Interviewer: Which surface of the target does the binder cover?

Designer: The target is a PqqD family protein from Anaerococcus, possibly just one domain of it. The binder, a 69-residue helical miniprotein, covers a hydrophobic patch formed by helices and strands, with many lysines around its rim. Structures and outcomes here are all model predictions, and experiments might tell a different story.

Interviewer: The target sequence is MNFEIDQIPVRNTESYFDEEKKIYVLKMYHKGLNHKLAQKFFKKPKYSNIKLDELGSLVWKNINGTNTIEDIAKIIDEKYGQAADPLYKRLFKYLILLEKNKFIVIKKD

The starting binder is MSEEKMSAIDYLLLHGWASSAYDYDEVKKNGGSKAVKRFLRERLEKVIKNFEDEEEAEELKEEMDKLLN

A model of the two together, with the target as the first chain:
Amino acid sequence: MNFEIDQIPVRNTESYFDEEKKIYVLKMYHKGLNHKLAQKFFKKPKYSNIKLDELGSLVWKNINGTNTIEDIAKIIDEKYGQAADPLYKRLFKYLILLEKNKFIVIKKD
Amino acid sequence: MSEEKMSAIDYLLLHGWASSAYDYDEVKKNGGSKAVKRFLRERLEKVIKNFEDEEEAEELKEEMDKLLN
Repeated sequence: MNFEIDQIPVRNTESYFDEEKKIYVLKMYHKGLNHKLAQKFFKKPKYSNIKLDELGSLVWKNINGTNTIEDIAKIIDEKYGQAADPLYKRLFKYLILLEKNKFIVIKKD
Repeated sequence: MSEEKMSAIDYLLLHGWASSAYDYDEVKKNGGSKAVKRFLRERLEKVIKNFEDEEEAEELKEEMDKLLN
């Protein structure tokens, strides 16, 4: 656990909002899968779409470069309450996963 | 150097919300190898149902099969 609640996450990948499903979709460029094979045979873009669920989408929506982790936690708590428990542990683990894979960075200063 | 390559497990967990990464960690702490494999197989099935690219889904299945066997 390397985050503090006063830190500010910033998005570091392309995303869009899927109006039909009401979720955010993140673009992941292929480095961790067999992208050489996919690129060779299919001539497709070197990315895949990562479809978040409702709670993950709320987190992503509120990663805006100004909210602290505590701000994001309060927004989730207000909407989901006990359904998000244990809120801070879940949120930190998700943010760690996002940062590990370069989808977010922590704002300097 | 391995930092540049996303693991198949991380890829799978990224499709989840905040509880998916936490739940995986809890299963690892509290469960044995069979419980971890069951968790990952169930998660894989949920994720690939929503794939638009059938060949990407097959690639993920292959990578996860290597890990889960």

Round one swaps E52N. Binder Glu52 sits in a loop and forms a salt bridge with target Lys51. What happens?

Designer: The predicted stability is about unchanged, so the starting binder remains the working design. Asn52 only grazes Lys51, and binder Ser19 loses contact with target Arg90. The salt bridge apparently contributes little.

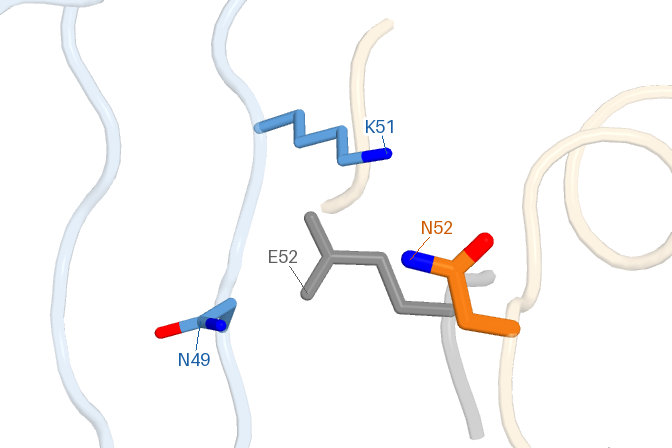
E52N beside target Asn49 and Lys51, with the old side chain gray, the new one orange and target residues blue. Dashes in these pictures mark polar contacts in a single prediction; the description keeps to bonds found in a majority of the models.

Interviewer: Round two is E59A, in the binder's fourth helix, where Glu59 just brushes target Asn34.

Designer: This is predicted to stabilize the complex, and it joins the working design. Ala59 rests against target Lys40 and Phe41, while binder Lys5 gains a hydrogen bond to the target's Lys31 backbone and contacts with Leu33 and Asn34. A small nonpolar side chain probably lets the helix settle closer.

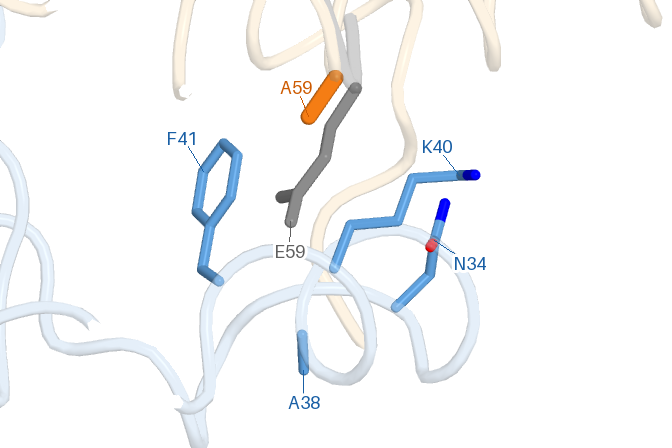
E59A with target Asn34, Ala38, Lys40 and Phe41.

Interviewer: What about K5Y? Lys5, in the binder's opening loop, has those new contacts and also touches target Gly32.

Designer: It is expected to hurt, so lysine stays. Tyr5 lies against Lys31 and Gly32 but loses the hydrogen bond and the contacts with Leu33 and Asn34. A rigid ring may follow this stretch less well than a flexible chain.

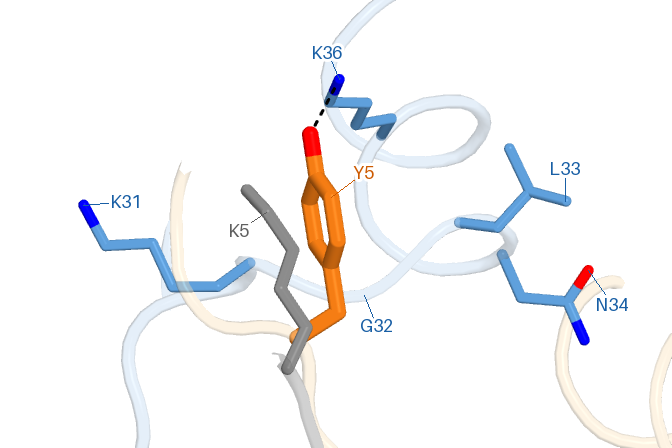
K5Y with target Lys31, Gly32, Leu33, Asn34 and Lys36.

Interviewer: Next is Y11L in the first helix. Binder Tyr11 meets target Met28, Leu33 and Ile50.

Designer: No real change is predicted, and the swap is left out. Leu11 keeps only Met28, while binder Glu52 trades its salt bridge for a hydrogen bond to target Asn49. The full aromatic ring seems dispensable.

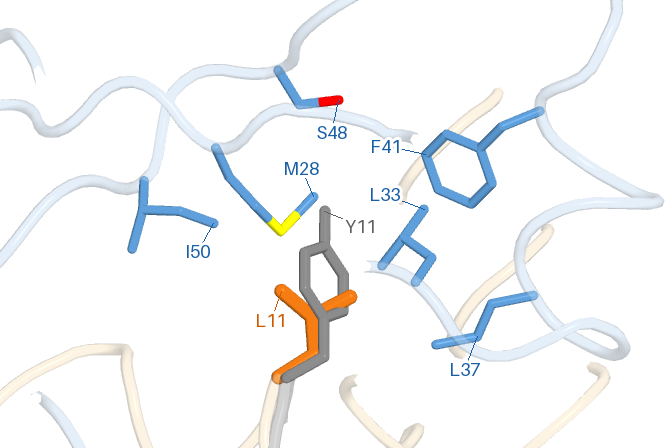
Y11L among target Met28, Leu33, Leu37, Phe41, Ser48 and Ile50.

Interviewer: Round five pairs M6L with A59K. Binder Met6 touches target Met28, Leu33, Asn101 and Phe103, and its backbone hydrogen-bonds to those of Gly32 and Asn34. Ala59 lies against target Lys40 and Phe41.

Designer: Together they are predicted to destabilize the complex. Leu6 retains only Met28 and Asn101, Lys59 finds no lasting partner, and binder Lys5 loses its round-two gains. Leucine may lack methionine's reach, and Lys59 may be repelled by target Lys40. Either swap could be responsible, and neither is kept.

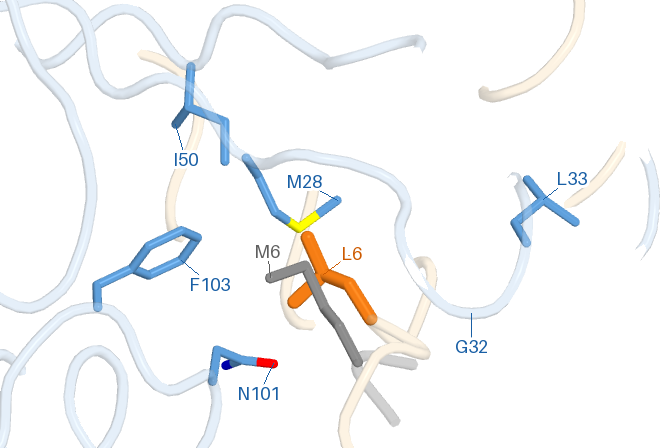
M6L with target Met28, Gly32, Leu33, Ile50, Asn101 and Phe103.

Interviewer: And L13E? Leu13, in the binder's first helix, has only a glancing contact with target Leu97.

Designer: That is expected to hurt badly and is dropped. The binder no longer has a reliable predicted position on the target. Such a faint contact cannot explain this, so perhaps Leu13 supports the binder's own fold.

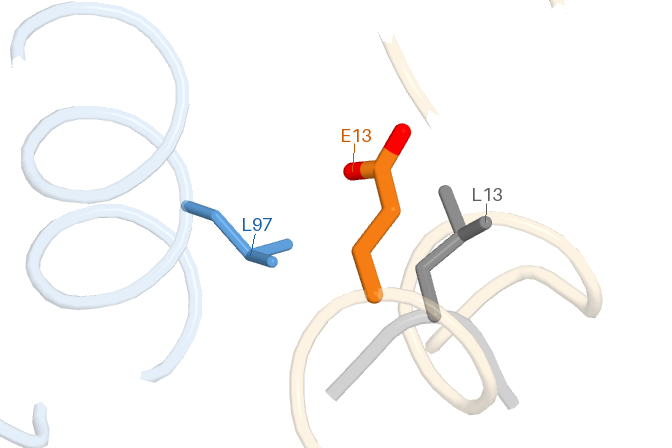
L13E near target Leu97.

Interviewer: Round seven combines K5Q and L14D. Binder Lys5 holds the target stretch from Lys31 to Asn34, and Leu14, in the first helix, sits against target Ile50, Leu97 and Phe103.

Designer: The pair is predicted to destabilize the complex severely, so it is discarded. Again the binder's placement is uncertain. Burying a charge among hydrophobic residues is usually costly, which makes Asp14 the likelier cause, though K5Q may contribute.

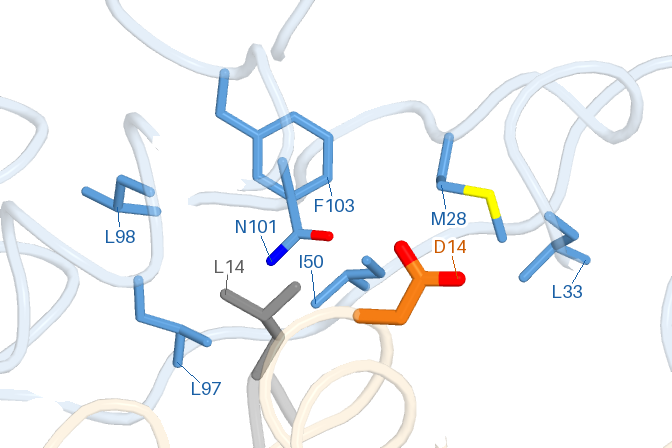
L14D, laid onto the earlier design's pose, with target residues including Ile50, Leu97, Leu98 and Phe103.

Interviewer: How about L14V with E55D? Leu14 has those same neighbors, and Glu55, in the fourth helix, forms a salt bridge with target Lys44.

Designer: These are expected neither to help nor to hurt, and the working design stands. Val14 keeps all of leucine's partners and adds a backbone hydrogen bond to target Tyr94, while Asp55 loses hold of Lys44. Binder His15 and Trp17 gain contacts with target Asp53 and Leu91, respectively. A smaller hydrophobic residue seems tolerable at 14, although gains and losses could be cancelling.

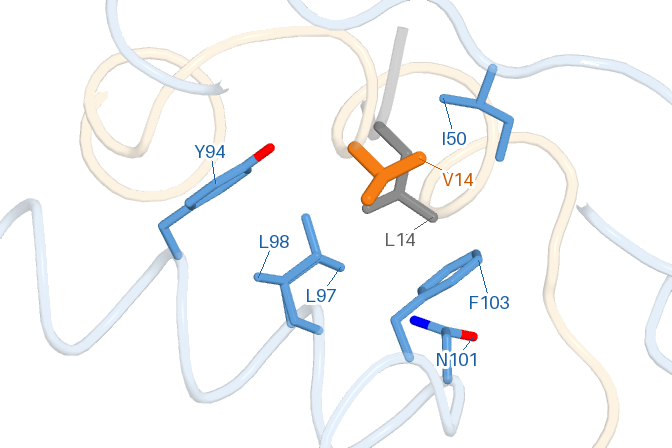
L14V with target Ile50, Tyr94, Leu97, Leu98, Asn101 and Phe103.

Interviewer: Round nine is E55A plus E56R. Both binder glutamates touch target Lys44, and Glu56 also meets Phe41 and hydrogen-bonds to Ser48.

Designer: The prediction is that they destabilize the complex, so both glutamates stay. Ala55 has no steady partner, Arg56 keeps only the Ser48 bond, and binder Asp53 loses its salt bridge to Lys44. Binder Leu14 does gain target Leu98. Turning an acidic patch more positive beside a lysine is plausibly the problem.

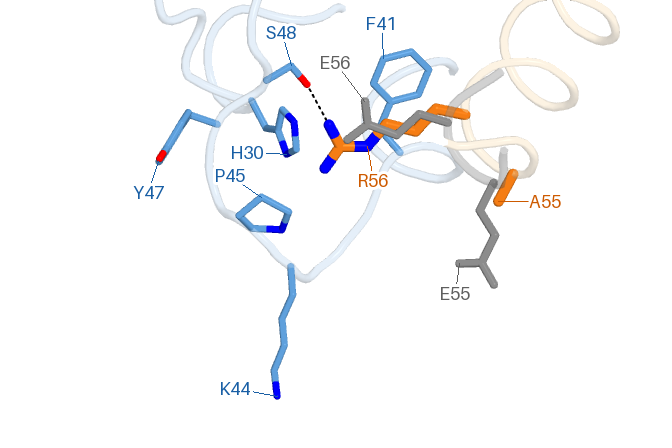
E56R and E55A with target residues including Phe41, Lys44 and Ser48.

Interviewer: What if L14F accompanies E55D? Again, Leu14 starts against target Ile50, Leu97 and Phe103, and Glu55 against Lys44.

Designer: This combination is expected to hurt and is set aside. Yet Phe14 adds target Leu98 and Asn101, and Asp55 keeps the salt bridge. Since round eight also had E55D, the difference points to phenylalanine. It may crowd the pocket even as it touches more of it.

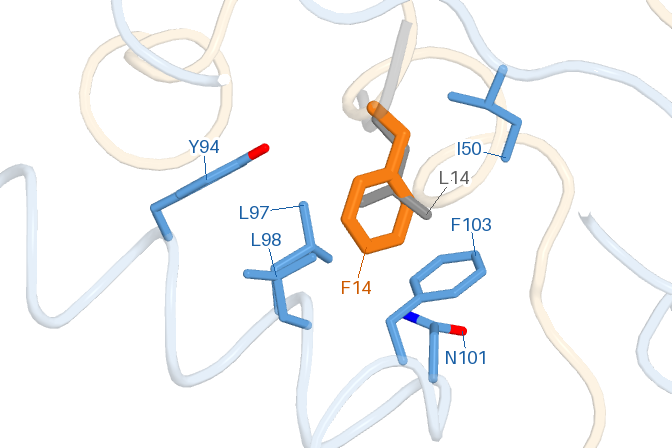
L14F with target Ile50, Tyr94, Leu97, Leu98, Asn101 and Phe103.

Interviewer: Now A21E, in the second helix. Binder Ala21 lies against target Lys93.

Designer: Glutamate there is predicted to destabilize the complex, so alanine remains. Glu21 still touches Lys93 but forms no salt bridge. The spot may be too tight or too sheltered for a charged side chain.

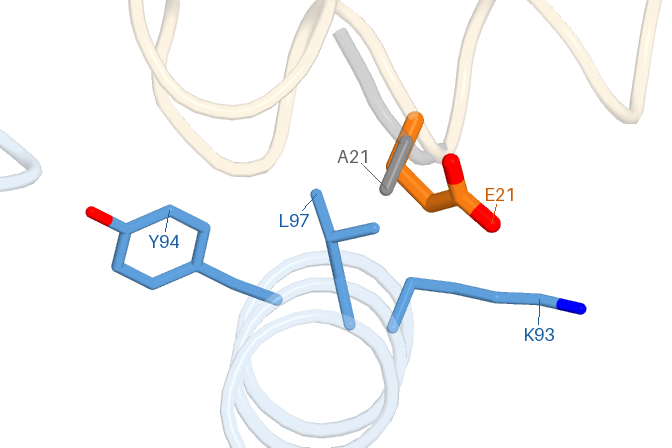
A21E with target Lys93, Tyr94 and Leu97.

Interviewer: Round twelve brings A8Q and D10R, both in the first helix. Binder Ala8 touches target Leu37. Asp10 touches target Leu97, with a salt bridge to Lys100 and a hydrogen bond to Asn101.

Designer: They are expected to hurt a great deal, and neither is kept. Gln8 has no steady contact, Arg10 retains only Leu97, and binder Lys5 loses its round-two gains. Binder Glu52 pairs with target Lys21 but also nears the like-charged Glu20. Reversing the charge opposite Lys100 is a likely cause, though A8Q could share the blame.

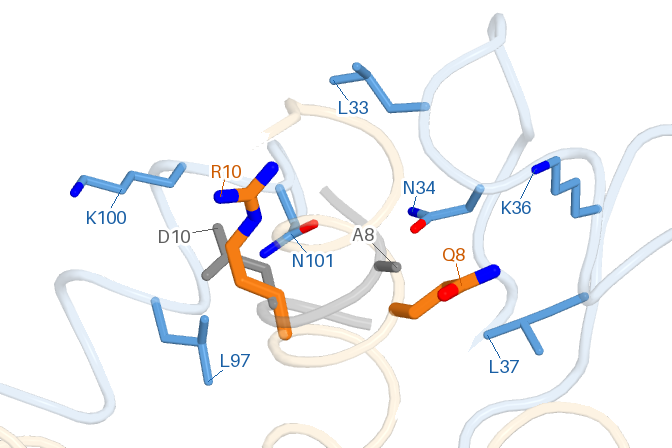
D10R and A8Q with target residues including Leu37, Leu97, Lys100 and Asn101.

Interviewer: Then W17G with K66I. Binder Trp17, in the loop after the first helix, skims target Asp53. Lys66, in the fourth helix, sits near target Lys40.

Designer: This pair is predicted to stabilize the complex greatly, and both swaps enter the working design. The contacts explain little: Gly17 still only skims Asp53, Ile66 has no steady partner, and binder Ser19 loses contact with target Arg90. Removing Lys66 may relieve repulsion, and glycine may ease the turn between helices, but their shares cannot be separated.

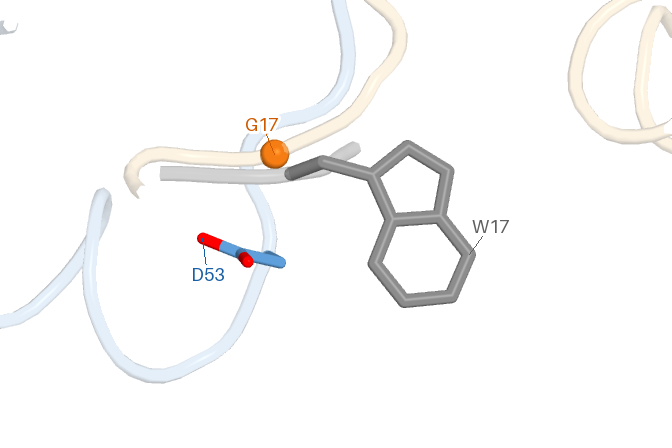
W17G near target Asp53.

Interviewer: Round fourteen tries L14F with Y22D. Leu14 still meets target Ile50, Leu97 and Phe103. Tyr22, in the second helix, spans target Pro86, Lys89, Arg90 and Lys93.

Designer: A less stable complex is predicted, so the working design holds. Phe14 again adds Leu98 and Asn101. Asp22 gives up Pro86 but forms a salt bridge with Lys89, as does binder Glu26, and binder Glu52 pairs with target Lys21. Crowding at 14 or loss of the tyrosine ring may outweigh those charge pairs.

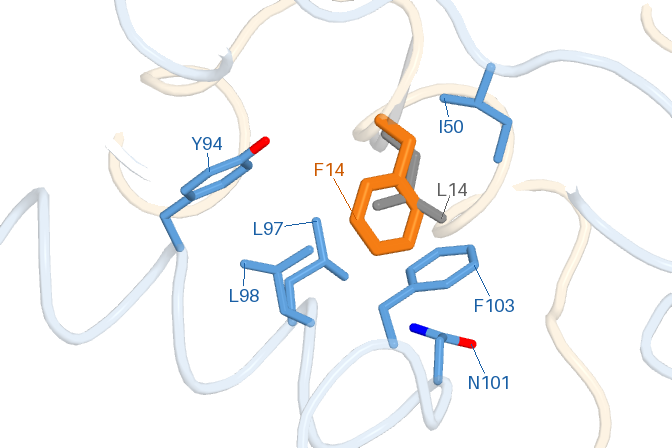
L14F among target Ile50, Tyr94, Leu97, Leu98, Asn101 and Phe103.

Interviewer: What does A18S do? Ala18, in a binder loop, touches target Leu55 and Tyr94, and its backbone hydrogen-bonds to target Asp53.

Designer: It is expected to make little difference and is not adopted. Ser18 adds a side-chain hydrogen bond to Asp53 but loses Leu55, which may be an even trade.

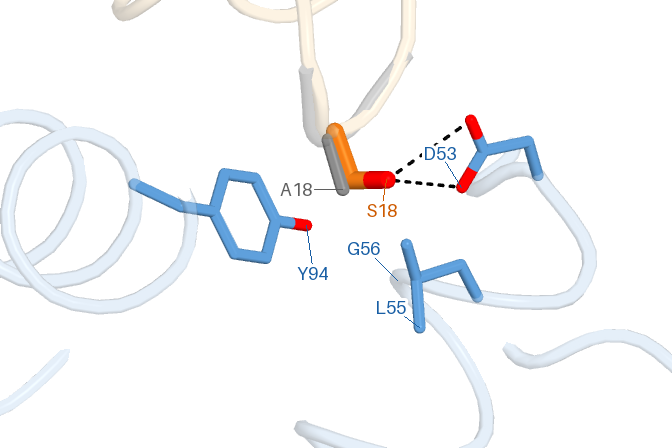
A18S with target Asp53, Leu55, Gly56 and Tyr94.

Interviewer: And A18S together with D25E? Ala18 has the same partners, and Asp25, in the second helix, forms a salt bridge with target Lys93.

Designer: Predicted stability again stays level, so nothing is carried forward. Ser18 makes the same trade, Glu25 touches Lys93 without the salt bridge, and binder Glu63 gains one with target Lys40. These shifts may be minor or may offset each other.

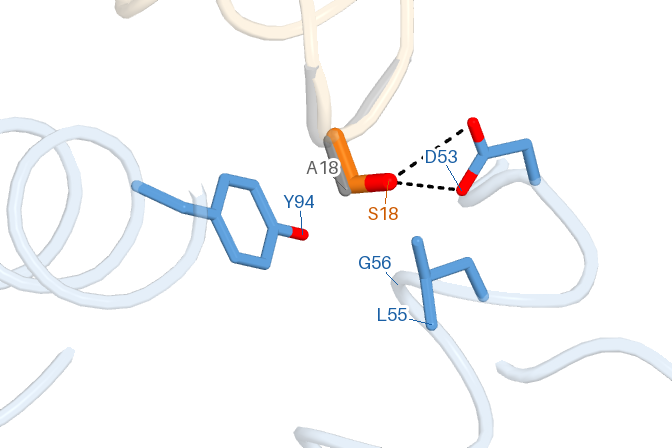
A18S beside target Asp53, Leu55, Gly56 and Tyr94.

Interviewer: How does D25E fare alone, starting from that bridge to target Lys93?

Designer: It is expected neither to help nor to hurt, and Asp25 stays. Glu25 again keeps the contact without the bridge, suggesting that this exact pairing matters little.

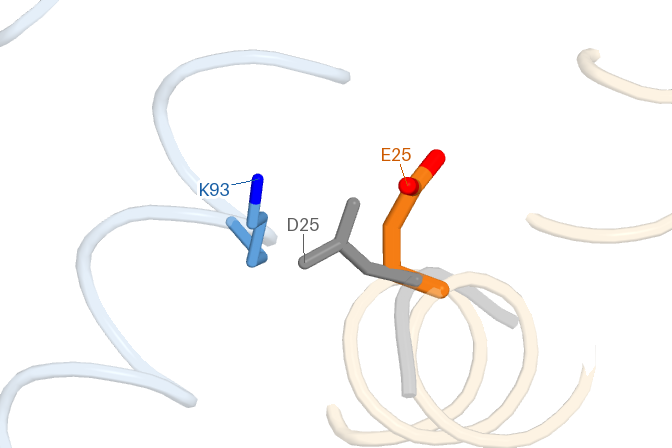
D25E beside target Lys93.

Interviewer: Round eighteen is L13Y. Binder Leu13 still only brushes target Leu97.

Designer: Tyrosine is predicted to destabilize the complex sharply, so leucine remains. Tyr13 also just brushes Leu97, while binder Ala21 loses its contact with that residue. As with glutamate, the trouble may lie in how the binder's helices fit together.

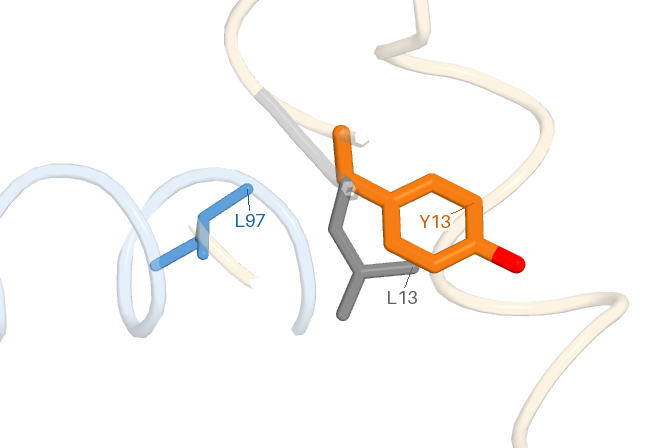
L13Y near target Leu97.

Interviewer: What about L13G with G17N? Leu13 and Gly17 lightly touch target Leu97 and Asp53, respectively.

Designer: These are expected to hurt severely and are dropped. The binder shifts, with Gly13 grazing target Tyr94 and Leu97, and Asn17 grazing Asp53. Binder Lys5 and Met6 lose their hydrogen bonds to target Lys31 and Gly32, and Met6 leaves Leu33. Glycine at 13 could weaken the helix and remove leucine's support, though G17N may matter too.

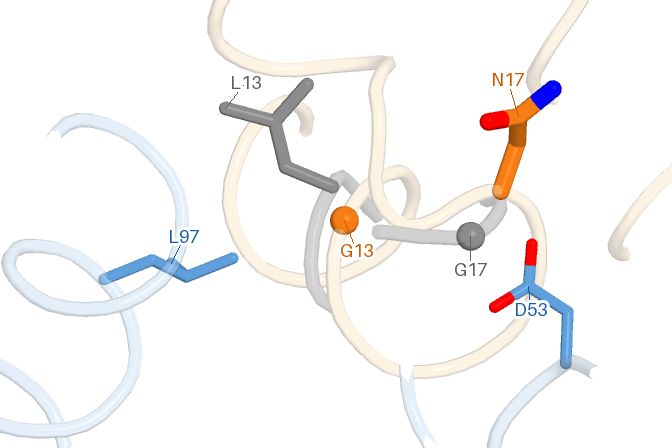
L13G and G17N with target Asp53 and Leu97.

Interviewer: Which design comes out best overall?

Designer: The one from round thirteen, carrying E59A, W17G and K66I. It is predicted to form a far more stable complex than the starting binder, and its interface is modelled with confidence.

Its sequence is MSEEKMSAIDYLLLHGGASSAYDYDEVKKNGGSKAVKRFLRERLEKVIKNFEDEEEAEALKEEMDILLN

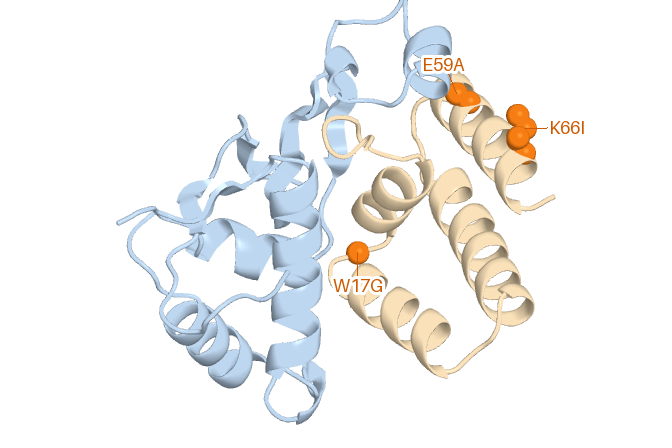
The whole final complex, with the target pale blue, the binder pale orange and the side chains that differ from the start as orange spheres.

Interviewer: So what does this target want from a binder?

Designer: The predictions favor a snug hydrophobic center. Binder Met6, Tyr11 and Leu14 cover target Met28, Leu33, Ile50, Leu97 and Phe103. Leucine is tolerated at 11 and apparently valine at 14, but variants with phenylalanine or aspartate at 14 fare worse. Position 13 favors leucine despite its faint contact with the target.

Around that center, they favor binder Lys5 along the target backbone at Lys31, Asp10 opposite target Lys100, Tyr22 across the target helix bearing Arg90, and acidic residues facing target Lys44. Small side chains suit binder positions 18, 21 and 59, and Gly17 and Ile66 are favored as a pair.

Avoid positive charge facing the target's lysines, and charge or extra bulk in close-fitting spots. An added salt bridge or contact does not by itself mean better predicted binding.